# Mutating an antibody against a bacterial four-helix bundle protein

The site on this bacterial four-helix bundle protein poses a problem of mixed chemistry. Its helices and loops set positively charged arginines among glutamates, neutral polar groups and aromatic rings. An antibody that covers such a surface displaces water and must compensate with suitable partners for each. All structures and changes in binding described here come from computation, not experiment.

The target sequence is: MGNGEWAVGGDRPHERLDAWQQGTLLVKAIYGLSAGFPAEERFGLTQQMRRAAVSIPSNLAEGSARNGAREYAHFISVARGSLAELTTQIQIARMLGHLDDTTEILTLTDHVGRLLTGLHRKWSAQ

The starting antibody Fv is: VH: EVQLVESGGGLVQPGGSLRLSCAASGFDLELYEIHWVRQAPGKGLEWVAATVVKEGATTYADSVKGRFTISADTSKNTAYLQMNSLRAEDTAVYYCARQADPDSGYFLYWGQGTLVTVSS VL: DIQMTQSPSSLSASVGDRVTITCRASQSVSNFVAWYQQKPGKAPKLLIYSASSLQSGVPSRFSGSRSGTDFTLTISSLQPEDFATYYCQQDYSGYTFGQGTKVEIK

In silico complex, binder last:
Amino acid sequence: MGNGEWAVGGDRPHERLDAWQQGTLLVKAIYGLSAGFPAEERFGLTQQMRRAAVSIPSNLAEGSARNGAREYAHFISVARGSLAELTTQIQIARMLGHLDDTTEILTLTDHVGRLLTGLHRKWSAQ
Amino acid sequence: EVQLVESGGGLVQPGGSLRLSCAASGFDLELYEIHWVRQAPGKGLEWVAATVVKEGATTYADSVKGRFTISADTSKNTAYLQMNSLRAEDTAVYYCARQADPDSGYFLYWGQGTLVTVSS
Amino acid sequence: DIQMTQSPSSLSASVGDRVTITCRASQSVSNFVAWYQQKPGKAPKLLIYSASSLQSGVPSRFSGSRSGTDFTLTISSLQPEDFATYYCQQDYSGYTFGQGTKVEIK
Repeated sequence: MGNGEWAVGGDRPHERLDAWQQGTLLVKAIYGLSAGFPAEERFGLTQQMRRAAVSIPSNLAEGSARNGAREYAHFISVARGSLAELTTQIQIARMLGHLDDTTEILTLTDHVGRLLTGLHRKWSAQ
Repeated sequence: EVQLVESGGGLVQPGGSLRLSCAASGFDLELYEIHWVRQAPGKGLEWVAATVVKEGATTYADSVKGRFTISADTSKNTAYLQMNSLRAEDTAVYYCARQADPDSGYFLYWGQGTLVTVSS
Repeated sequence: DIQMTQSPSSLSASVGDRVTITCRASQSVSNFVAWYQQKPGKAPKLLIYSASSLQSGVPSRFSGSRSGTDFTLTISSLQPEDFATYYCQQDYSGYTFGQGTKVEIK
């Protein structure tokens, strides 16, 4: 039996996190928005935004699989950094004319940001 | 099990052409980016080219633009690097590599490499 | 193009030493830096991704960190199997490797 809550085949804690769930919705939204970007951006801004978006739920999943609150807080911090970069890239995409109305996507990034901040505070407090 | 196997390297004269193959197994090539990375003898790694296999988008290092063409045949699960107008500085071991996940840009899977020697 | 300037180009160290290798990006690359180990005649092996995340199966003595555009690979206690060449690579925009750092036995 060992540590039953950590056993293979138990629940995956990250899949129950609001931050992970909203992070995966953010990934879907970024792929949808960036699909309309000019082909010249495919290995530029499109690549950058998709990399930043995927990093968010991926780091939450990785962190929850590691041992210890300090390690988990580190992965949450990486996810928060990726969200900050993605938010900037959305603004750049609008400035370049690749996006018109960013209200909905920035609302989603704000929501994910609040969830990540709360999660980071929880695991950083020991 | 993910595997990448390069072939088609060899000795070629300057100005010549060579086509490298990267046979993929254990995954569907269409779902990933495939990259070529080369290493001249005693030198560091140099990224060469990439393709998003499903979309056909390609990008090349400046050193090979106009001379090299990356492509893929999904029915054979194989990527290719067509190298034309070869120069001595193209002498290298050529690796094909796959991203760790469809949207990552770091390489978890590598072939063992195939040597291209461009010499008179 | 984004350049990755790696230093030192080589170093000599003893088993048990703490080894630090740095890589500077010519512009911001966010956290999109990976580190690879390569032994002679072998393909590169991924060690670190996203600047600081340890790849599965890589010993915990390897770590990565970021400060702005400066990235660091640290080996906390060098082992005999760690004598190799190390490369950083960015994938924020394009794909660019550093020139490598050879770690040799003293």

The prefixes H: and L: mark the heavy and light chains, each numbered sequentially, and unprefixed residues belong to the target. Each design is built on and compared with the reference, the best design so far.

In the starting model, H:E33 and H:E55 form salt bridges with R42, while H:E33 and L:D91 do so with R51. H:V52, H:A57 and H:T59 of CDR-H2 lie against F43, and L:F32 and L:Y92 cover the helix bearing R51.

## H:P102D + H:L108A + L:V29I

Predicted binding is weaker with these three mutations. None of the original residues, two in CDR-H3 and one in CDR-L1, touches the target consistently, and the variant has no reliable pose. Contacts therefore do not explain the loss, and the starting design remains the reference.

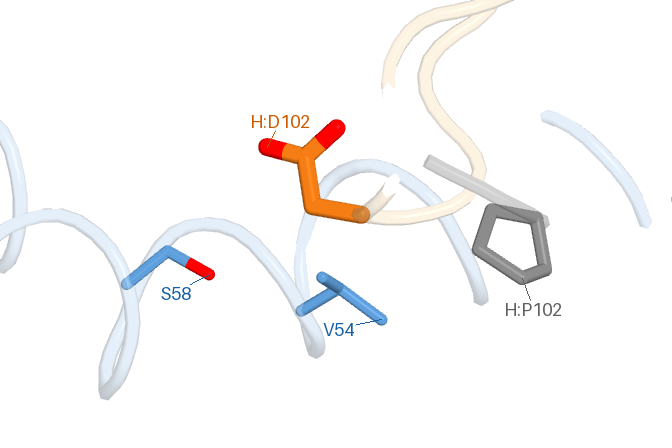
H:P102D overlaid on the reference pose with V54 and S58, with the old side chain gray, the new one orange and target residues blue. Dashes in these pictures mark polar contacts in a single prediction; the text follows the consensus of the predictions, so the two can differ.

## H:E33K + H:T58D + L:G94N

This design comes out behind in the prediction. H:E33, in CDR-H1, pairs with both R42 and R51 in the reference, whereas H:T58 and L:G94 only graze F43. No dependable pose emerges. Lysine would remove two salt bridges and bring like charges together, a plausible cause, although the other mutations may contribute.

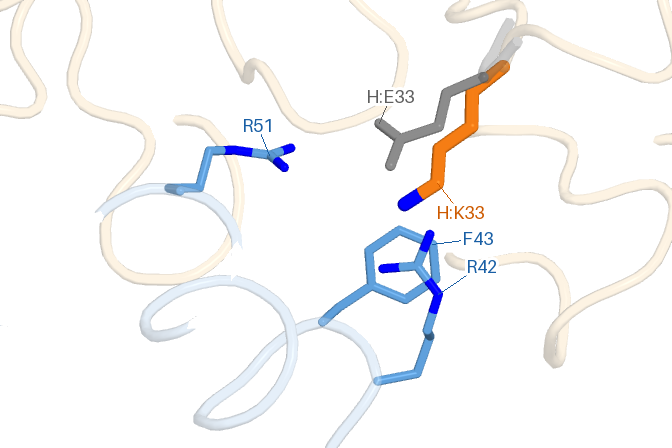
H:E33K overlaid on the reference pose with R42, F43 and R51.

## H:E33H + H:T58E

The pair weakens predicted binding and leaves the pose uncertain. Histidine is mostly neutral and cannot replace the carboxylate that pairs with R42 and R51. Loss of that charge may matter, but an acid again replaces H:T58 at the edge of F43, so the two effects cannot be separated.

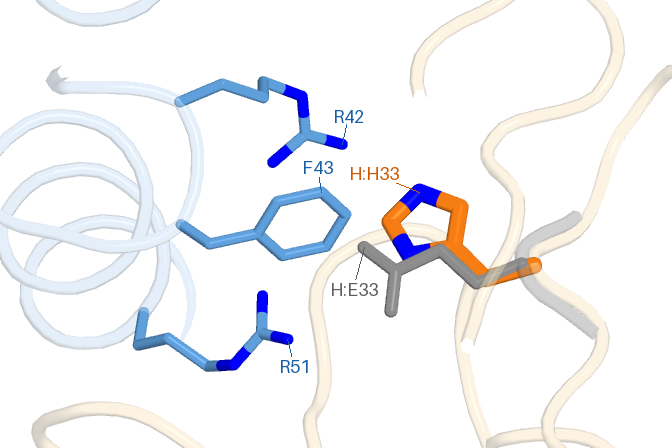
H:E33H overlaid on the reference pose with R42, F43 and R51.

## H:S104D + L:Y92L

Against the reference, predicted binding is weaker. H:S104 in CDR-H3 originally brushes R51, and L:Y92 in CDR-L3 rests on Q48; the new contacts cannot be modelled with confidence. Leucine lacks tyrosine's flat ring and hydroxyl, which may cost packing, and adding an acid near R51 does not rescue the design.

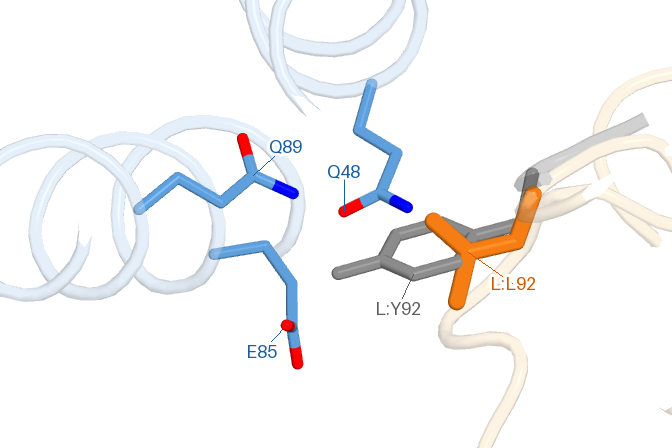
L:Y92L overlaid on the reference pose with Q48, E85 and Q89.

## H:E33Q + H:S104Y + L:Y95K

The prediction places this combination behind, with no settled pose. Glutamine keeps the shape of H:E33 without its charge, and lysine puts a cation where L:Y95 hydrogen-bonds to R51. Either could disfavor the arginines, while the bulky H:Y104 is a further unknown. The starting design is retained.

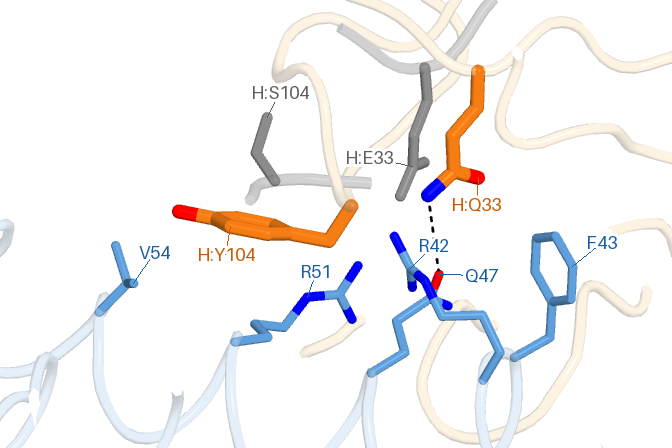
H:S104Y and H:E33Q with R42, F43, Q47, R51 and V54.

## H:G56D + L:D91T + L:S93N

Predicted binding is stronger, and this design becomes the reference. In CDR-L3, position L:91 exchanges its salt bridge with R51 for a backbone hydrogen bond, and L:N93 grazes Q48 as the serine did. In CDR-H2, H:D56 just reaches A39, where glycine made no lasting contact.

The pose also shifts. H:E33 and H:A50 now lie against F43, and H:A57 against R42, while packing is lost between H:D103 and V54, L:S30 and E85, and L:F32 and A52. A closer fit around R42 and F43 may outweigh these losses, though no single mutation can be credited.

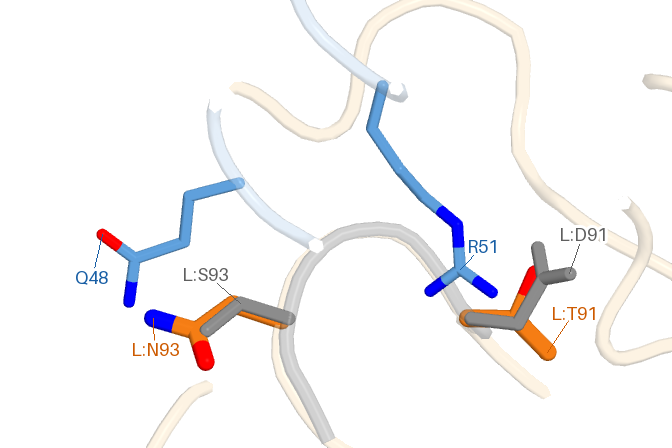
L:D91T and L:S93N with Q48 and R51, the old binder overlaid on the variant's pose.

## H:A50L + L:Y92T

This pair falls far behind in the prediction and yields no trustworthy pose. In the new reference, H:A50 touches F43, and L:Y92 lies against R51 and E85 while hydrogen-bonding to the latter. Leucine may crowd F43, and threonine is probably too short to reproduce the tyrosine's contacts.

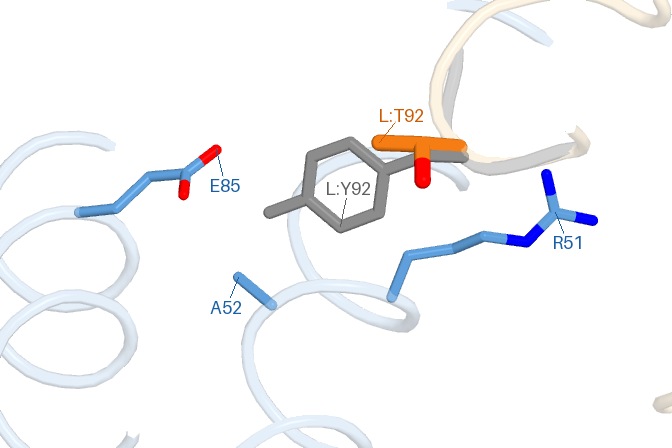
L:Y92T overlaid on the reference pose with R51, A52 and E85.

## L:Y92D + L:G94N

Predicted binding is much weaker with these CDR-L3 mutations, and the pose is unresolved. Aspartate removes the ring from R51 and could repel E85, the tyrosine's hydrogen-bond partner. L:G94 only skims Q47 and R51, but replacing a glycine may also restrict the loop's shape.

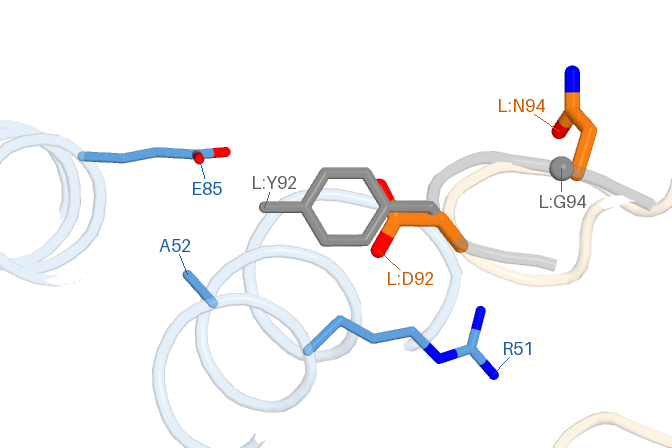
L:Y92D and L:G94N overlaid on the reference pose with R51, A52 and E85.

## H:E55V

On its own, this mutation makes predicted binding far weaker. H:E55 in CDR-H2 forms a salt bridge with R42, which the short, nonpolar valine cannot do, and no convincing pose remains. Because nothing else changes, this is direct support for the glutamate, most likely as a charge partner for R42.

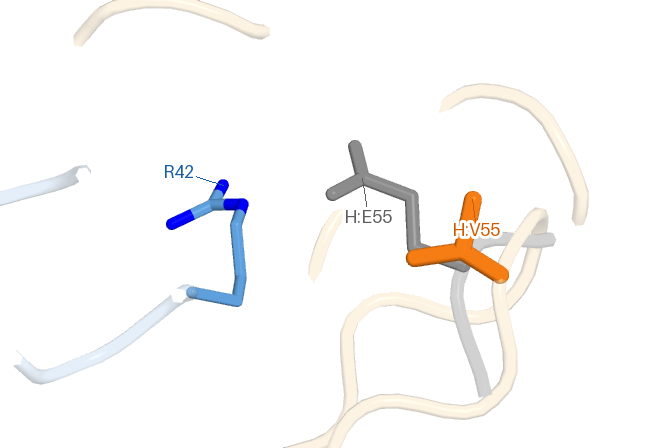
H:E55V overlaid on the reference pose with R42.

## L:N93Q + L:Y95K

The design comes out well behind in the prediction. L:N93 has only a glancing contact with Q48, but L:Y95 hydrogen-bonds to Q47 in the reference. The variant cannot be placed reliably. As before, lysine at L:95 trades a ring for a positive charge near R51, which makes it the likelier, though unproven, cause.

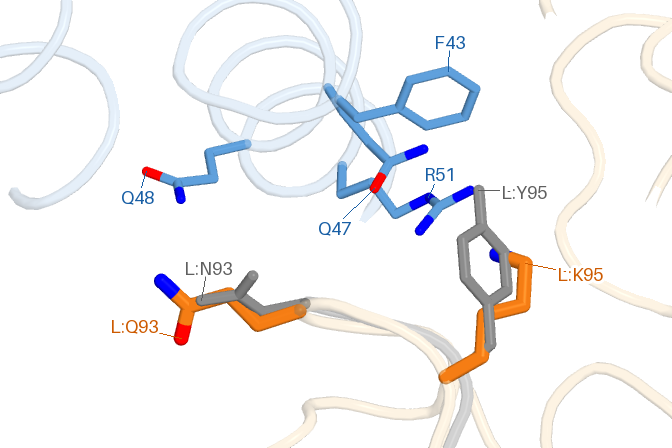
L:Y95K and L:N93Q overlaid on the reference pose with F43, Q47, Q48 and R51.

## L:F32W + L:T91S

Predicted binding is essentially unchanged, so the reference stays. Tryptophan at L:32, in CDR-L1, keeps the phenylalanine's packing on R51 and V54 and adds a hydrogen bond to S55. Serine preserves the backbone hydrogen bond between L:91 and R51, and H:D103 gains salt bridges with R42 and R50. The added polar contacts may only repay the cost of shedding water.

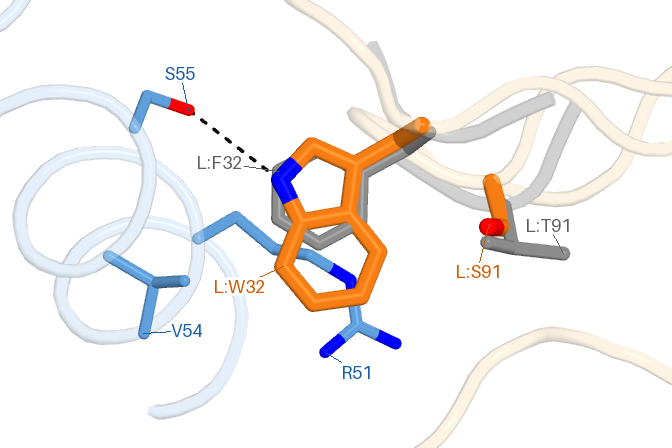
L:F32W and L:T91S with R51, V54 and S55.

## H:L29F + H:S104L

These mutations come out ahead in the prediction and are carried forward. Position H:29, in CDR-H1, has no stable target contact before or after, and H:L104 only brushes R51, which the serine no longer contacts consistently. Next door, H:D103 recovers its hydrogen bond to Y31 and its backbone hydrogen bond to R51. The larger hydrophobic residues may help position the loops, but their separate roles are unknown.

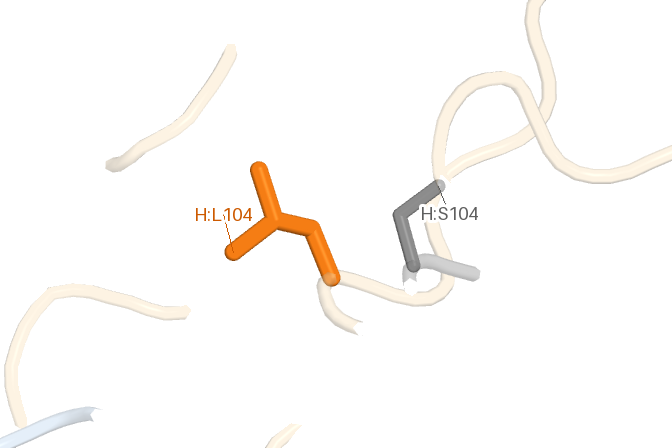
H:S104L, with no target residue close enough to be drawn.

## H:E33N + H:T51V + L:F32Y

Predicted binding drops far below that of the reference, leaving no credible pose. H:E33 pairs with R42 and touches F43, H:T51 grazes F43, and L:F32 covers R51 and V54. Valine keeps a similar size and tyrosine keeps the ring, so suspicion falls on asparagine. Like every other replacement of H:E33, it removes the negative charge, though none is tested alone.

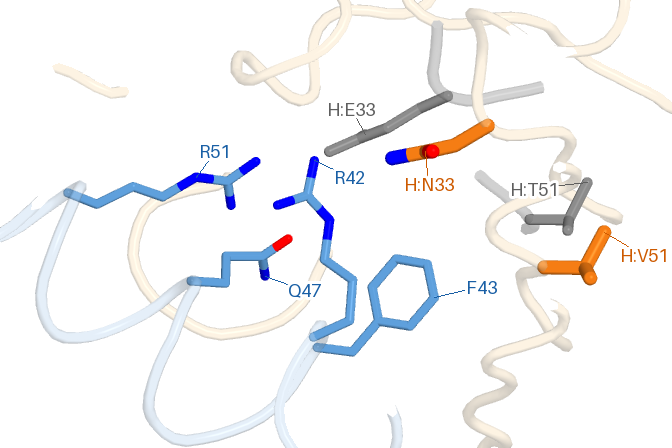
H:E33N and H:T51V with R42, F43, Q47 and R51.

## L:F32V + L:Y92S

The prediction puts this design far behind, and its pose is indeterminate. In the reference, L:F32 lies on R51 and V54, while L:Y92 covers R51, A52 and E85 and hydrogen-bonds to E85. Aromatic faces suit the flat, charged end of arginine, and two small side chains probably leave R51 poorly covered.

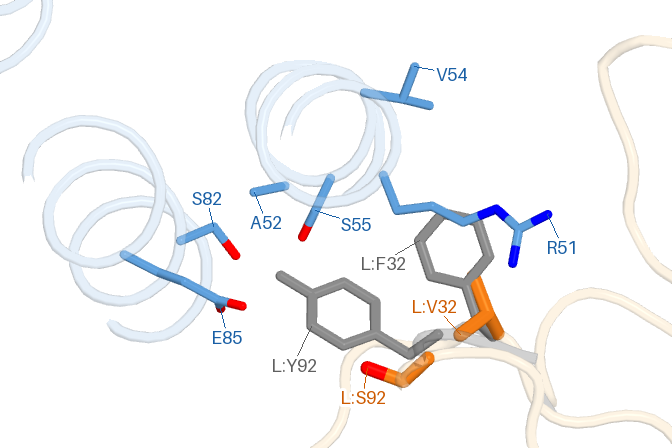
L:Y92S and L:F32V overlaid on the reference pose with R51, A52, V54, S55, S82 and E85.

## H:P102D

With this single mutation, predicted binding is stronger, and the design becomes the reference. The proline grazes R51, whereas the aspartate has no persistent target contact. Its neighbor H:D103 gains a salt bridge with R42, and the framework residue L:R66 comes to rest against E62. Packing of H:D103 on Y31 and L:N93 on Q48 is lost.

The benefit appears indirect, perhaps through a freer CDR-H3 backbone or added negative charge near a cationic surface. The same mutation appears in the first design, whose weaker predicted binding may thus reflect the accompanying mutations or the different background.

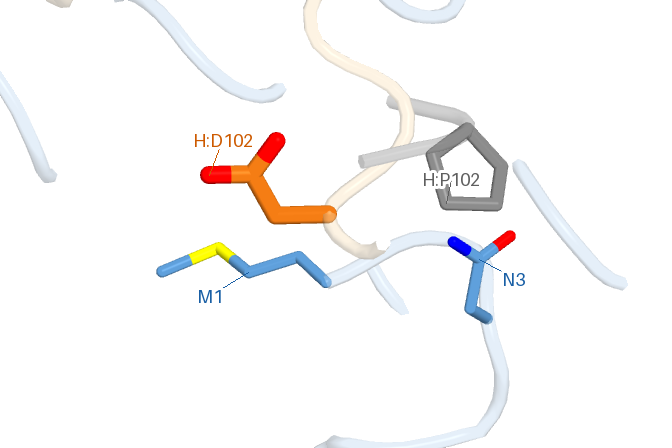
H:P102D with the target's M1 and N3, the old binder overlaid on the variant's pose.

## H:Y32L

This mutation comes out behind in the prediction and is not kept. Neither tyrosine nor leucine at this CDR-H1 position contacts the target steadily, yet H:D103 loses its hydrogen bond to Y31 and L:R66 its packing on E62. The ring may support the neighboring loops, although the contacts do not show how.

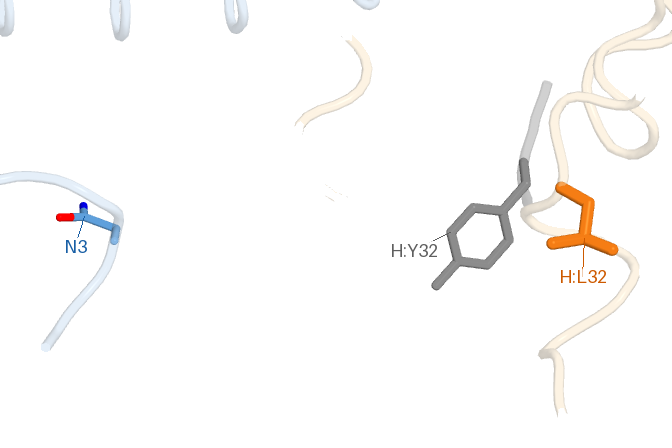
H:Y32L with the target's N3.

## The resulting design

The best design carries H:L29F + H:G56D + H:P102D + H:S104L + L:D91T + L:S93N. Its predicted binding is much stronger than at the start, and its interface is modelled with confidence.

Its sequence is: VH: EVQLVESGGGLVQPGGSLRLSCAASGFDFELYEIHWVRQAPGKGLEWVAATVVKEDATTYADSVKGRFTISADTSKNTAYLQMNSLRAEDTAVYYCARQADDDLGYFLYWGQGTLVTVSS VL: DIQMTQSPSSLSASVGDRVTITCRASQSVSNFVAWYQQKPGKAPKLLIYSASSLQSGVPSRFSGSRSGTDFTLTISSLQPEDFATYYCQQTYNGYTFGQGTKVEIK

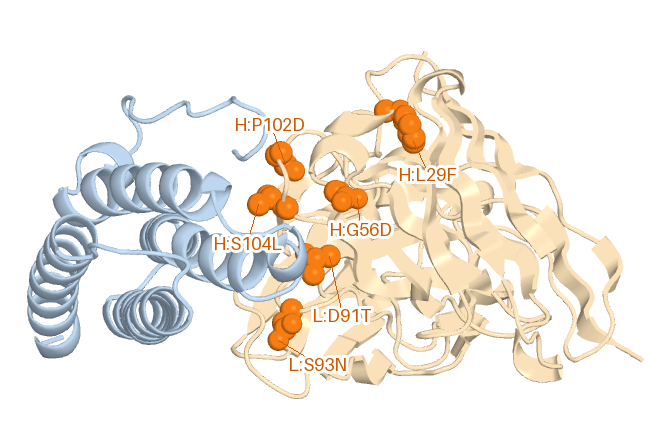
The final complex, with the target pale blue, the binder pale orange and side chains that differ from the start as orange spheres.

## What the target wants from a binder

The predictions favor acids around R42, supplied by H:E33, H:E55 and H:D103, the last also hydrogen-bonding to Y31. The evidence is cleanest for H:E55. Beside them, F43 is met by the compact side chains of H:A50, H:V52, H:A57 and H:T59.

At R51, the predictions favor aromatic cover from L:F32, where tryptophan is also tolerated, and from L:Y92, whose hydroxyl can reach E85. A small, neutral threonine or serine serves at L:91. L:Y95 hydrogen-bonds to Q47, and the final model extends through L:S30 to S55 and N59, and through L:R66 to N59, E62 and F75.

Away from these contacts, the predictions favor aspartate at H:102, tyrosine at H:32, and H:F29 together with H:L104. They argue against neutralizing or reversing the acids facing R42, shrinking the rings over R51, placing lysine at L:95 and possibly enlarging H:A50, though most of these warnings rest on combined mutations.